Mutating an antibody Fv against a Myb-like domain-containing protein from Emiliania huxleyi

Target sequence: MSWSAEEDEVIVTAVRELGPRWCAVAARLPSRTDQAIRNRWNRLQQRARVQARQAHNMQAMMHSAAGLVGGIGQPGLHT

Starting Fv, numbered sequentially along each chain: VH: QVQLKQSGPGLVQPSQSLSITCTVSGFSLSDYAFHWVRQSPGKGLEWLGVIWIKGATEYNTPFTSRLSINKDNSKSQVFFKMNSLQSNDTAIYYCAREYPTLYPYTDYWGQGTLVTVSA VL: DILLTQSPVILSVSPGERVSFSCRASQSIDDFLHWYQQRTNGSPRLLIKYASELSSGIPSRFSGSGSGTDFTLSINSVESEDIADYYCQQIYSYPRTFGAGTKLELK

Co-folded model of the target and the binder:
């Protein structure tokens, strides 16, 4: 069963507020089990580290190419 | 400038309670989690518990019946209270700030509070 | 609880030498391991986070490697200010646990 961005944000917010107390986090996601939420949290952590390293490497390559004009883009908050 | 300042050292008699206040400055208390760790010659560094941003707590199992961590965001203070101290509770007690991200870490520590429980 | 075993207990080196500290976990903890330095009468100081990431303000002579169960902290050229105790900490699961430490001293 795939995970939505909304579900991921619920996990991240709940862990920030309540800590990695999976029973309490699961109360905010009644369609998911404690273990599924814990597993998803671990993957989100791994993905964030990989994305941060990739973004850093890409930015460094663009600056080294000397042809880069303008600022470093990242998805903005549109709301 | 980020600072965690702990209340001073204490001499505690057996079975009495310990209270330590960690006063923070240079950042908002309400944006961080706080851990308590002690260090003794017998057990080394030992994690005691944490208080998260919204006030939920978790304690290391041997301490659940006698440890209470609280905070007051308006006073920039985190409170540590432990009851029923015995001689093996003699240690240096630390508060530490945790950066609340997907991959957290404790970047700033208090200066430590030496607590001696008389034999 | 996850046990962290640090070895050796004491490292004696001359200034300028390379030194390595070992930390072994009783189960896989991925890269969820931090390294701390503690000088005499000081608080723990975060050196390395997540096995290999240098913490802010830490000299580049410090480095960390490993994942799973075997982890290494290295100083590529020891300076006198590096005399301290060094601790690993796992943050993979609660309760968070520390190794017993390795003391670095000069010959």
């Amino acid at each position: 069963m795939s995970w939505s961005a909304e579900e991921d944000e619920v996990i991240v917010t709940a862990v920030r507020e309540l800590g990695p107390r999976w029973c309490a986090v699961a109360a905010r996601l009644p369609s998911r089990t404690d273990q599924a939420i814990r597993n998803r949290w671990n993957r989100l952590q791994q993905r964030a580290r990989v994305q941060a390293r990739q973004a850093h490497n890409m930015q460094a390559m663009m600056h080294s190419a000397a042809g880069l004009v303008g600022g470093i883009g990242q998805p903005g908050l549109h709301t | 400038q980020v600072q965690l300042k702990q209340s001073g050292p204490g001499l505690v008699q057996p079975s009495q309670s310990l209270s330590i206040t960690c006063t923070v400055s240079g950042f908002s208390l309400s944006d961080y989690a706080f851990h308590w760790v002690r260090q003794s010659p017998g057990k080394g560094l030992e994690w005691l518990g944490v208080i998260w941003i919204k006030g939920a707590t978790e304690y290391n199992t041997p301490f659940t019946s006698r440890l209470s961590i609280n905070k007051d965001n308006s006073k920039s203070q985190v409170f540590f209270k432990m009851n029923s101290l015995q001689s093996n509770d003699t240690a240096i007690y630390y508060c530490a700030r945790e950066y609340p991200t997907l991959y957290p870490y404790t970047d700033y520590w208090g200066q430590g509070t030496l607590v001696t429980v008389s034999a | 609880d996850i046990l962290l075993t640090q070895s050796p207990v004491i490292l004696s080196v001359s200034p300028g030498e390379r030194v390595s500290f070992s930390c072994r976990a009783s189960q896989s903890i991925d890269d969820f391991l931090h390294w701390y330095q503690q000088r005499t009468n000081g608080s723990p100081r975060l050196l390395i986070k997540y096995a290999s990431e240098l913490s802010s303000g830490i000299p580049s002579r410090f480095s960390g490697s490993g994942s799973g169960t075997d982890f290494t902290l290295s100083i590529n050229s020891v300076e006198s200010e590096d005399i301290a105790d060094y601790y690993c900490q796992q943050i993979y699961s609660y309760p968070r646990t520390f190794g017993a430490g390795t003391k670095l001293e000069l010959k």

The starting Fv covered two patches of the target. Heavy-chain CDR-H2 lay against target residues Arg16 to Arg21, where a helix ends in a loop. CDR-H3 touched target Arg16 and reached the helical residues Val12, Trp41, Leu44, Gln45, Ala48 and Arg49, with the light chain alongside at Gln45 and Arg49. The structures and binding effects below, however reasonable, were computed and never measured. Each round mutated the template, the best design up to that point.

Round 1. Heavy-chain L102Y + Y103S scored below the starting design. Leu102 had packed against target Val12, Trp41, Leu44 and Gln45. Tyr102 kept the backbone hydrogen bond to Gln45 and reached Ala48, but stopped packing on Trp41 and Gln45, while Ser103 gave up Ala48. The flat ring may have fitted this largely nonpolar patch less well, and new light-chain contacts with target Asn42 and Arg38 did not compensate.

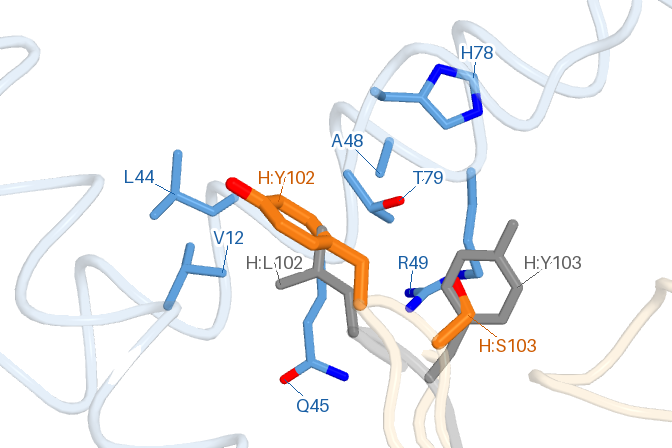
Heavy-chain L102Y + Y103S with target Val12, Leu44, Gln45, Ala48 and Arg49; old side chains are gray, new ones orange and target residues blue. Each close-up shows one of several predicted models, with close polar atoms joined by dashes; some don't hold up in repeat predictions, and the text doesn't count them.

Round 2. Heavy-chain W52D + light-chain D30N gave a large predicted loss. The variant could not be placed reliably on the target. Heavy-chain Trp52 had covered target Leu18, Gly19, Pro20 and Arg21, whereas light-chain Asp30 only grazed Gln46, so losing the broad indole ring was the likelier cause.

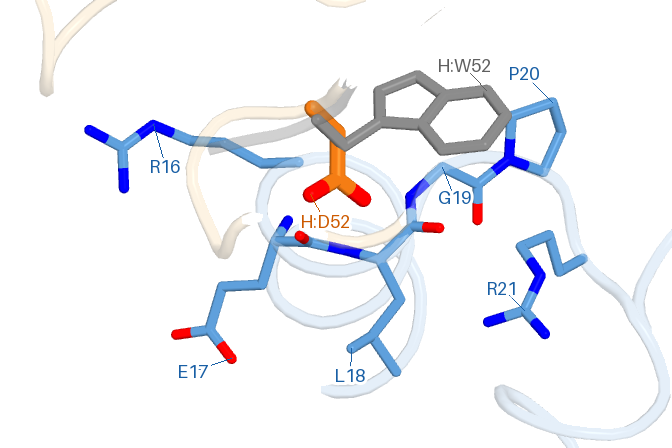
Heavy-chain W52D, overlaid on the template's pose, with target Arg16 to Arg21.

Round 3. With heavy-chain T57D + L102Q, computed binding went down. Asp57 remained at the fringe of target Arg21. Gln102 lost all of the leucine's contacts and met only target Ala48, suggesting that a polar amide suited this patch poorly. A new salt bridge from light-chain Glu53 to target Arg53 did not offset the change.

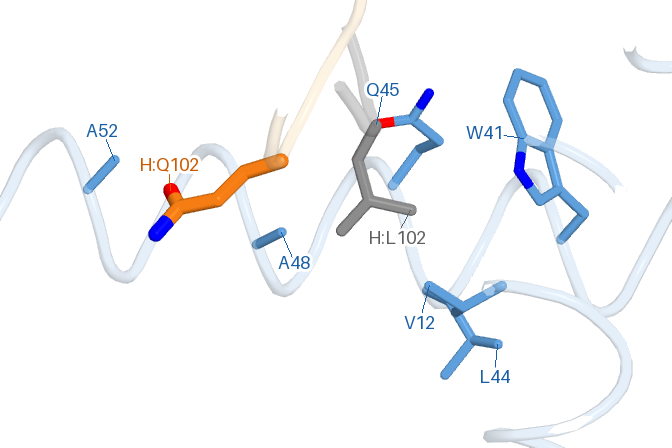
Heavy-chain L102Q with target Val12, Trp41, Leu44, Gln45 and Ala48.

Round 4. Heavy-chain I53R + light-chain D30E was expected to be a weaker binder. Heavy-chain Arg53 rested on target Arg16 as the isoleucine had, and light-chain Glu30 brushed target Arg49 instead of Gln46. These small differences did not explain the result.

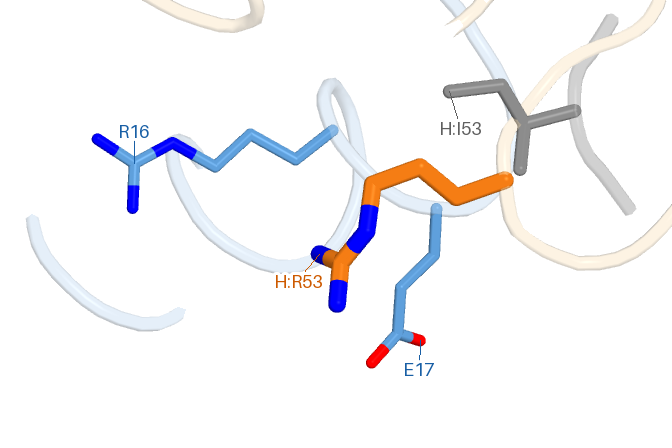
Heavy-chain I53R with target Arg16 and Glu17.

Round 5. Heavy-chain I53D + P100F + light-chain F32I + Y50F scored above the starting design and became the template. Pro100 had touched only target Arg16; the larger Phe100 also reached Val12, Val15 and Trp41, plausibly burying more nonpolar surface. Heavy-chain Asp53 added a salt bridge to target Arg16 and a backbone hydrogen bond to Glu17. Light-chain position 32 moved from target Gln45 to Arg49, which Phe50 still contacted without its hydroxyl. No single mutation could be credited.

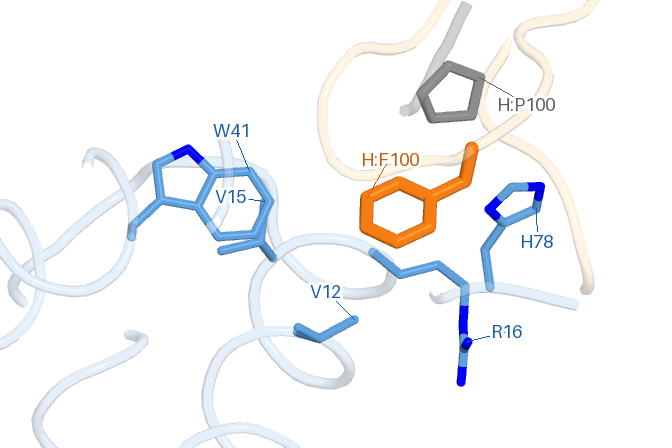
Heavy-chain P100F with target Val12, Val15, Arg16 and Trp41.

Round 6. Computed binding fell sharply with heavy-chain A56K + light-chain D31N. No dependable pose emerged. Light-chain Asp31 had formed salt bridges with target Arg49 and Arg53, which neutral asparagine cannot make. Lysine also put a long, positive side chain where heavy-chain Ala56 had sat against target Leu18 and Arg21. Either could have been responsible.

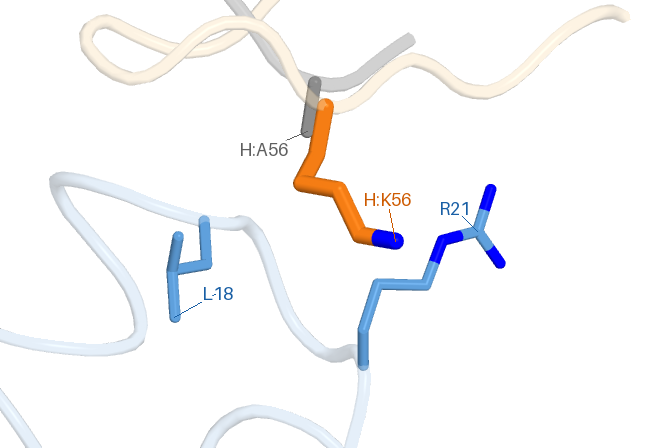
Heavy-chain A56K with target Leu18 and Arg21.

Round 7. Heavy-chain A56R + Y103F brought a predicted loss. Arg56 hydrogen-bonded to the backbone of target Leu18 but placed its positive charge near Arg21, and heavy-chain Trp52 lost its contact with that arginine. Phe103 kept target Arg49 and added Ala48, so repulsion or crowding at position 56 seemed the more probable cause.

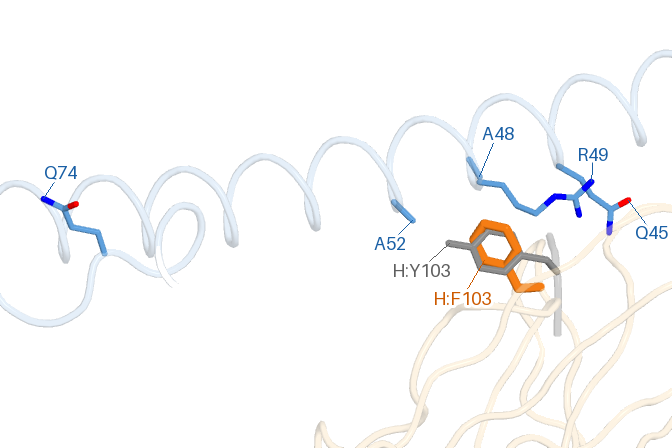
Heavy-chain Y103F with target Gln45, Ala48 and Arg49.

Round 8. Heavy-chain Y99S + L102E scored far below the template. Its position on the target was uncertain. Glutamate put a charge where Leu102 had nestled among target Val12, Trp41 and Leu44, probably a costly place to bury one. Tyr99 had no consistent target contact, though it may have supported the loop.

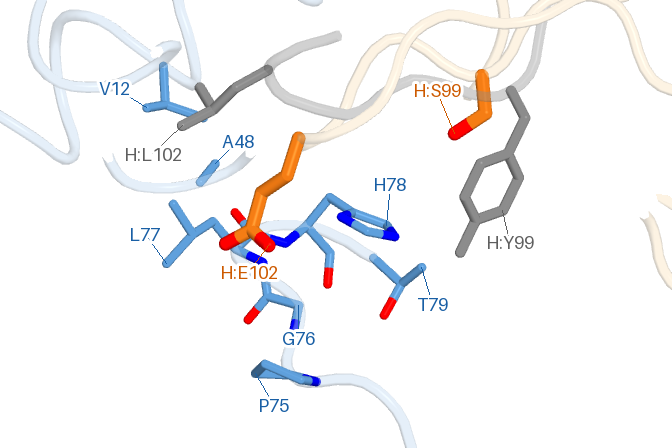
Heavy-chain Y99S + L102E, overlaid on the template's pose, with target Val12 and Ala48.

Round 9. Heavy-chain T101S + Y103E left computed binding about level, and the template was kept. Glu103 retained target Arg49, hydrogen-bonded to its backbone and added Ala48, while Ser101 skimmed Trp41. However, heavy-chain Trp52, Asp53 and Phe100 stopped packing on target Arg21, Arg16 and Val12, respectively. The gains and losses may have cancelled.

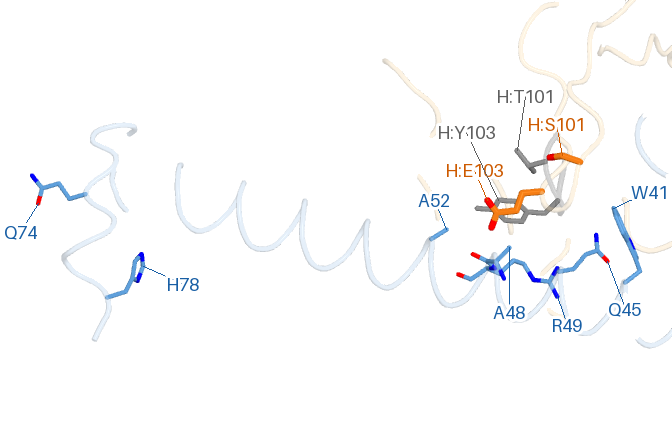
Heavy-chain T101S + Y103E with target Trp41, Gln45, Ala48 and Arg49.

Round 10. Heavy-chain Y99D + F100Y + Y103H + light-chain F50P was expected to be a much weaker binder. There was no trustworthy pose to inspect. The mutations added a hydroxyl to the ring lying on target Val12 and Val15, altered two rings beside target Arg49, and put a charge into CDR-H3. Their effects could not be separated.

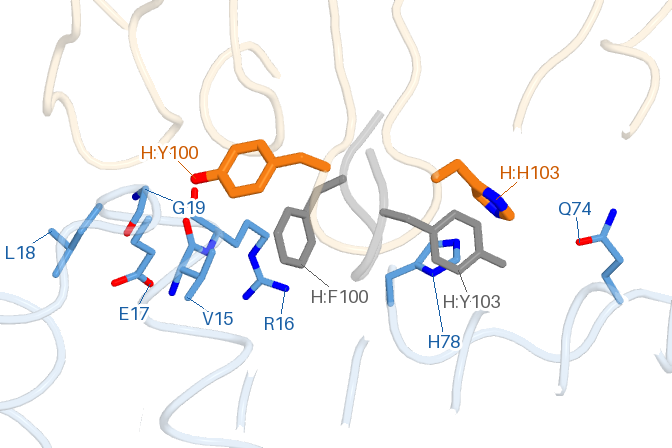
Heavy-chain F100Y + Y103H, overlaid on the template's pose, with target Val15 to Gly19.

Round 11. Heavy-chain T101I + L102S + light-chain D31K + F50W produced a large predicted loss. The binding mode was again unresolved. Serine was probably too small and polar to replace heavy-chain Leu102, and light-chain Lys31 reversed the charge that had paired with target Arg49 and Arg53. The parts played by the other mutations were unclear.

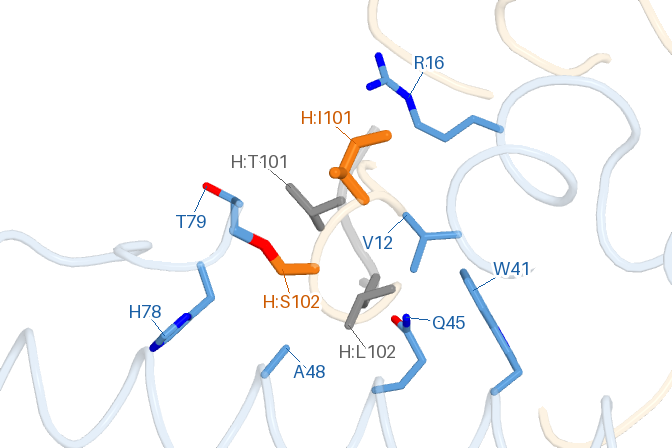
Heavy-chain T101I + L102S with target Val12, Arg16, Trp41, Gln45 and Ala48.

Round 12. For heavy-chain W52N + Y99K, computed binding went down steeply. No reliable complex was obtained. As in round 2, a small polar residue replaced the tryptophan spanning target Leu18 to Arg21. Still, every variant that changed Tyr99 had also lost its pose, so that position may have mattered too.

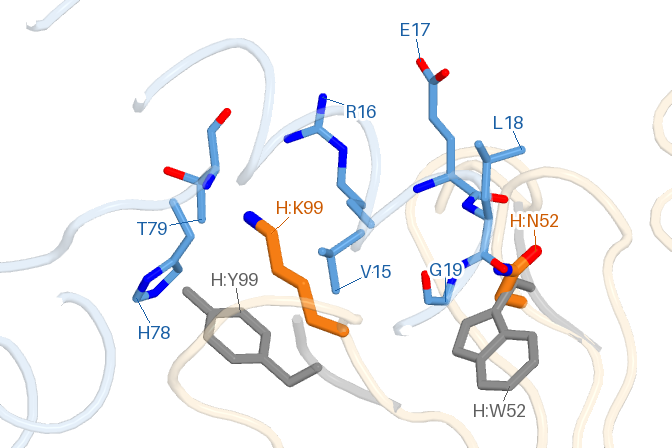
Heavy-chain W52N + Y99K, overlaid on the template's pose, with target Val15 to Gly19.

Round 13. Heavy-chain W52Y + D53K + F100V + light-chain E53T scored far below the template. Tyr52 held target Leu18 to Pro20 but missed Arg21, and Val100 lost Val12 and Trp41. Heavy-chain Lys53 lacked the aspartate's salt bridge to target Arg16 and backbone bond to Glu17, while light-chain position 53 stayed peripheral. New polar contacts with target Arg21 and Arg53 apparently could not make up for the reduced packing.

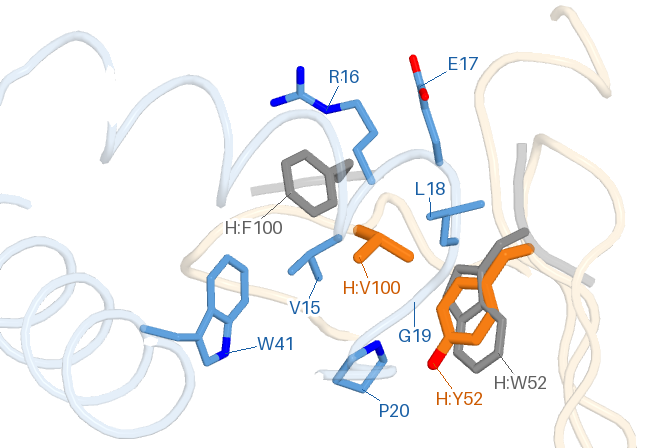
Heavy-chain W52Y + F100V with target Val15 to Pro20 and Trp41.

Round 14. Heavy-chain D53K + K54L gave a large predicted gain, and both were carried into the template. Lys53 kept the backbone bond to target Glu17 but exchanged the salt bridge with Arg16 for a like-charge approach. Leu54 made the same contacts with target Glu17 and Leu18 as the lysine had, and light-chain Glu53 gained a salt bridge to target Arg49. Leucine may have suited the nonpolar Leu18 better, but the contacts did not fully explain so large a change.

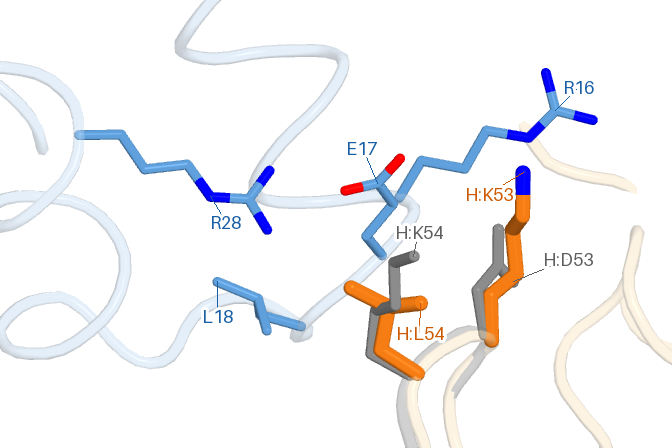
Heavy-chain D53K + K54L with target Arg16, Glu17, Leu18 and Arg28.

Round 15. Computed binding dropped a long way with heavy-chain D31E + L102Q + Y103H + light-chain I32Q. Gln102 kept only the backbone bond to target Gln45, shedding the leucine's packing much as in round 3. His103 lost target Gln45, light-chain Gln32 hardly reached Arg49, and heavy-chain Glu31 lost a marginal contact with Arg16. The salt bridge from light-chain Glu53 also disappeared. Lost nonpolar packing was a likely contributor.

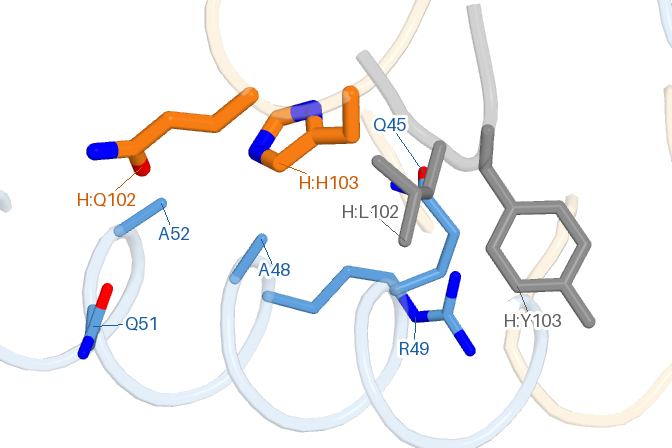
Heavy-chain L102Q + Y103H, with the template overlaid on the new pose, beside target Gln45, Ala48 and Arg49.

Round 16. Heavy-chain L54W + F100W + L102I + light-chain D31G scored far below the template. No pose was convincing. The heavy-chain residues stayed hydrophobic but changed in bulk or branching, which may have spoiled their fit. Glycine also removed the light-chain carboxylate facing target Arg49 and Arg53, so shape could not be blamed alone.

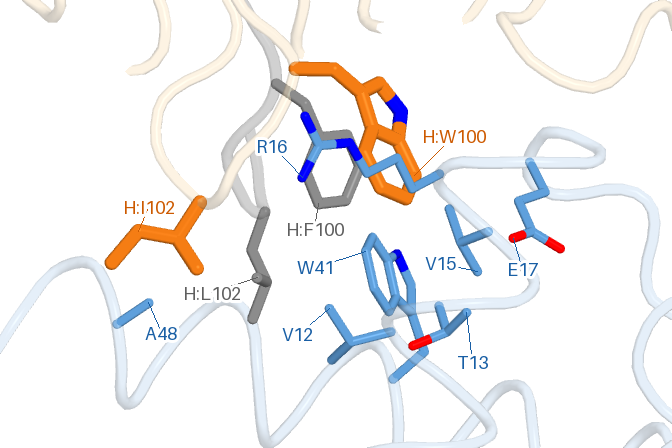
Heavy-chain F100W + L102I, overlaid on the template's pose, with target Val12, Val15, Arg16, Trp41 and Ala48.

Round 17. Heavy-chain W52Y + K53N + F100Y + light-chain D31M was expected to be a far weaker binder. The pose shifted. Tyr52 again missed target Arg21, Asn53 lost the backbone bond to Glu17, and Tyr100 lost Val12. Light-chain Met31 could form neither salt bridge, and although light-chain Asp30 paired with target Arg49, light-chain Glu53 no longer did. Both patches thus appeared to loosen.

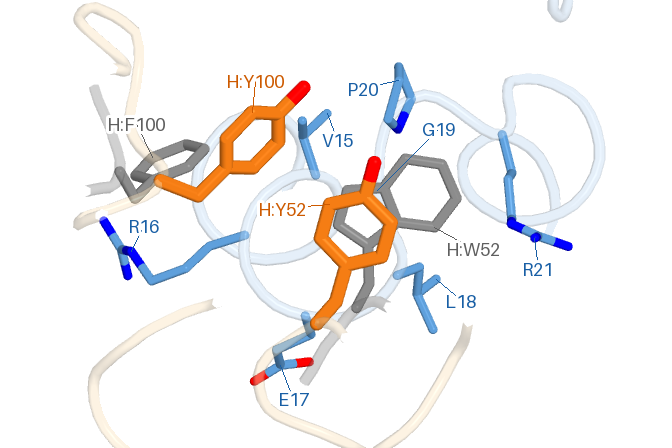
Heavy-chain W52Y + F100Y with target Val15 to Arg21.

The best design came from round 14 and carried heavy-chain I53K + K54L + P100F + light-chain F32I + Y50F. It scored far above the starting Fv, and its modelled interface was confident.

Final sequence: VH: QVQLKQSGPGLVQPSQSLSITCTVSGFSLSDYAFHWVRQSPGKGLEWLGVIWKLGATEYNTPFTSRLSINKDNSKSQVFFKMNSLQSNDTAIYYCAREYFTLYPYTDYWGQGTLVTVSA VL: DILLTQSPVILSVSPGERVSFSCRASQSIDDILHWYQQRTNGSPRLLIKFASELSSGIPSRFSGSGSGTDFTLSINSVESEDIADYYCQQIYSYPRTFGAGTKLELK

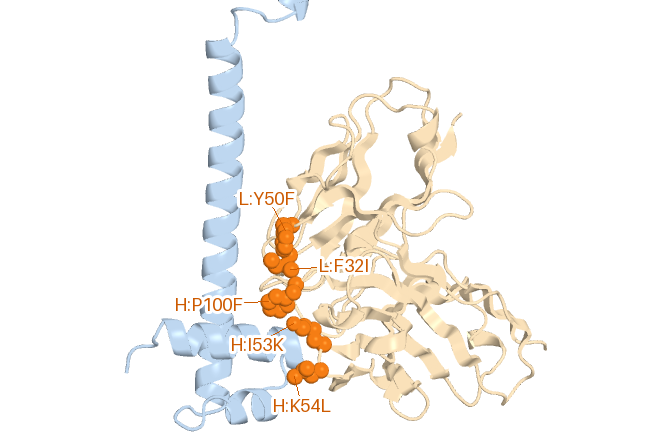
The whole final complex, with the target pale blue, the Fv pale orange and side chains that differ from the start shown as orange spheres.

No mutation was tested alone, so the preferences at each position remained inferences. The predictions favored three nonpolar heavy-chain anchors: Trp52 across target Leu18 to Arg21, Phe100 on Val12, Val15 and Arg16, and Leu102 among Val12, Trp41, Leu44, Gln45 and Ala48. Every variant that replaced one of these scored below its template, even with a similar side chain.

At target Glu17 and Leu18, the predictions favored heavy-chain Lys53 with Leu54, both bonded through the backbone to Glu17; a salt bridge to Arg16 was dispensable. Target Arg49 and Arg53 were best met by an acid at light-chain position 31, with light-chain Glu53, Ile32 and Phe50 gathered around Arg49. Heavy-chain position 103 appeared more tolerant, accepting glutamate alongside T101S. The changes to avoid, on these predictions, were shrinking heavy-chain Trp52, making heavy-chain position 102 polar, replacing heavy-chain Ala56 with a long basic residue beside target Arg21, and removing the charge of light-chain Asp31.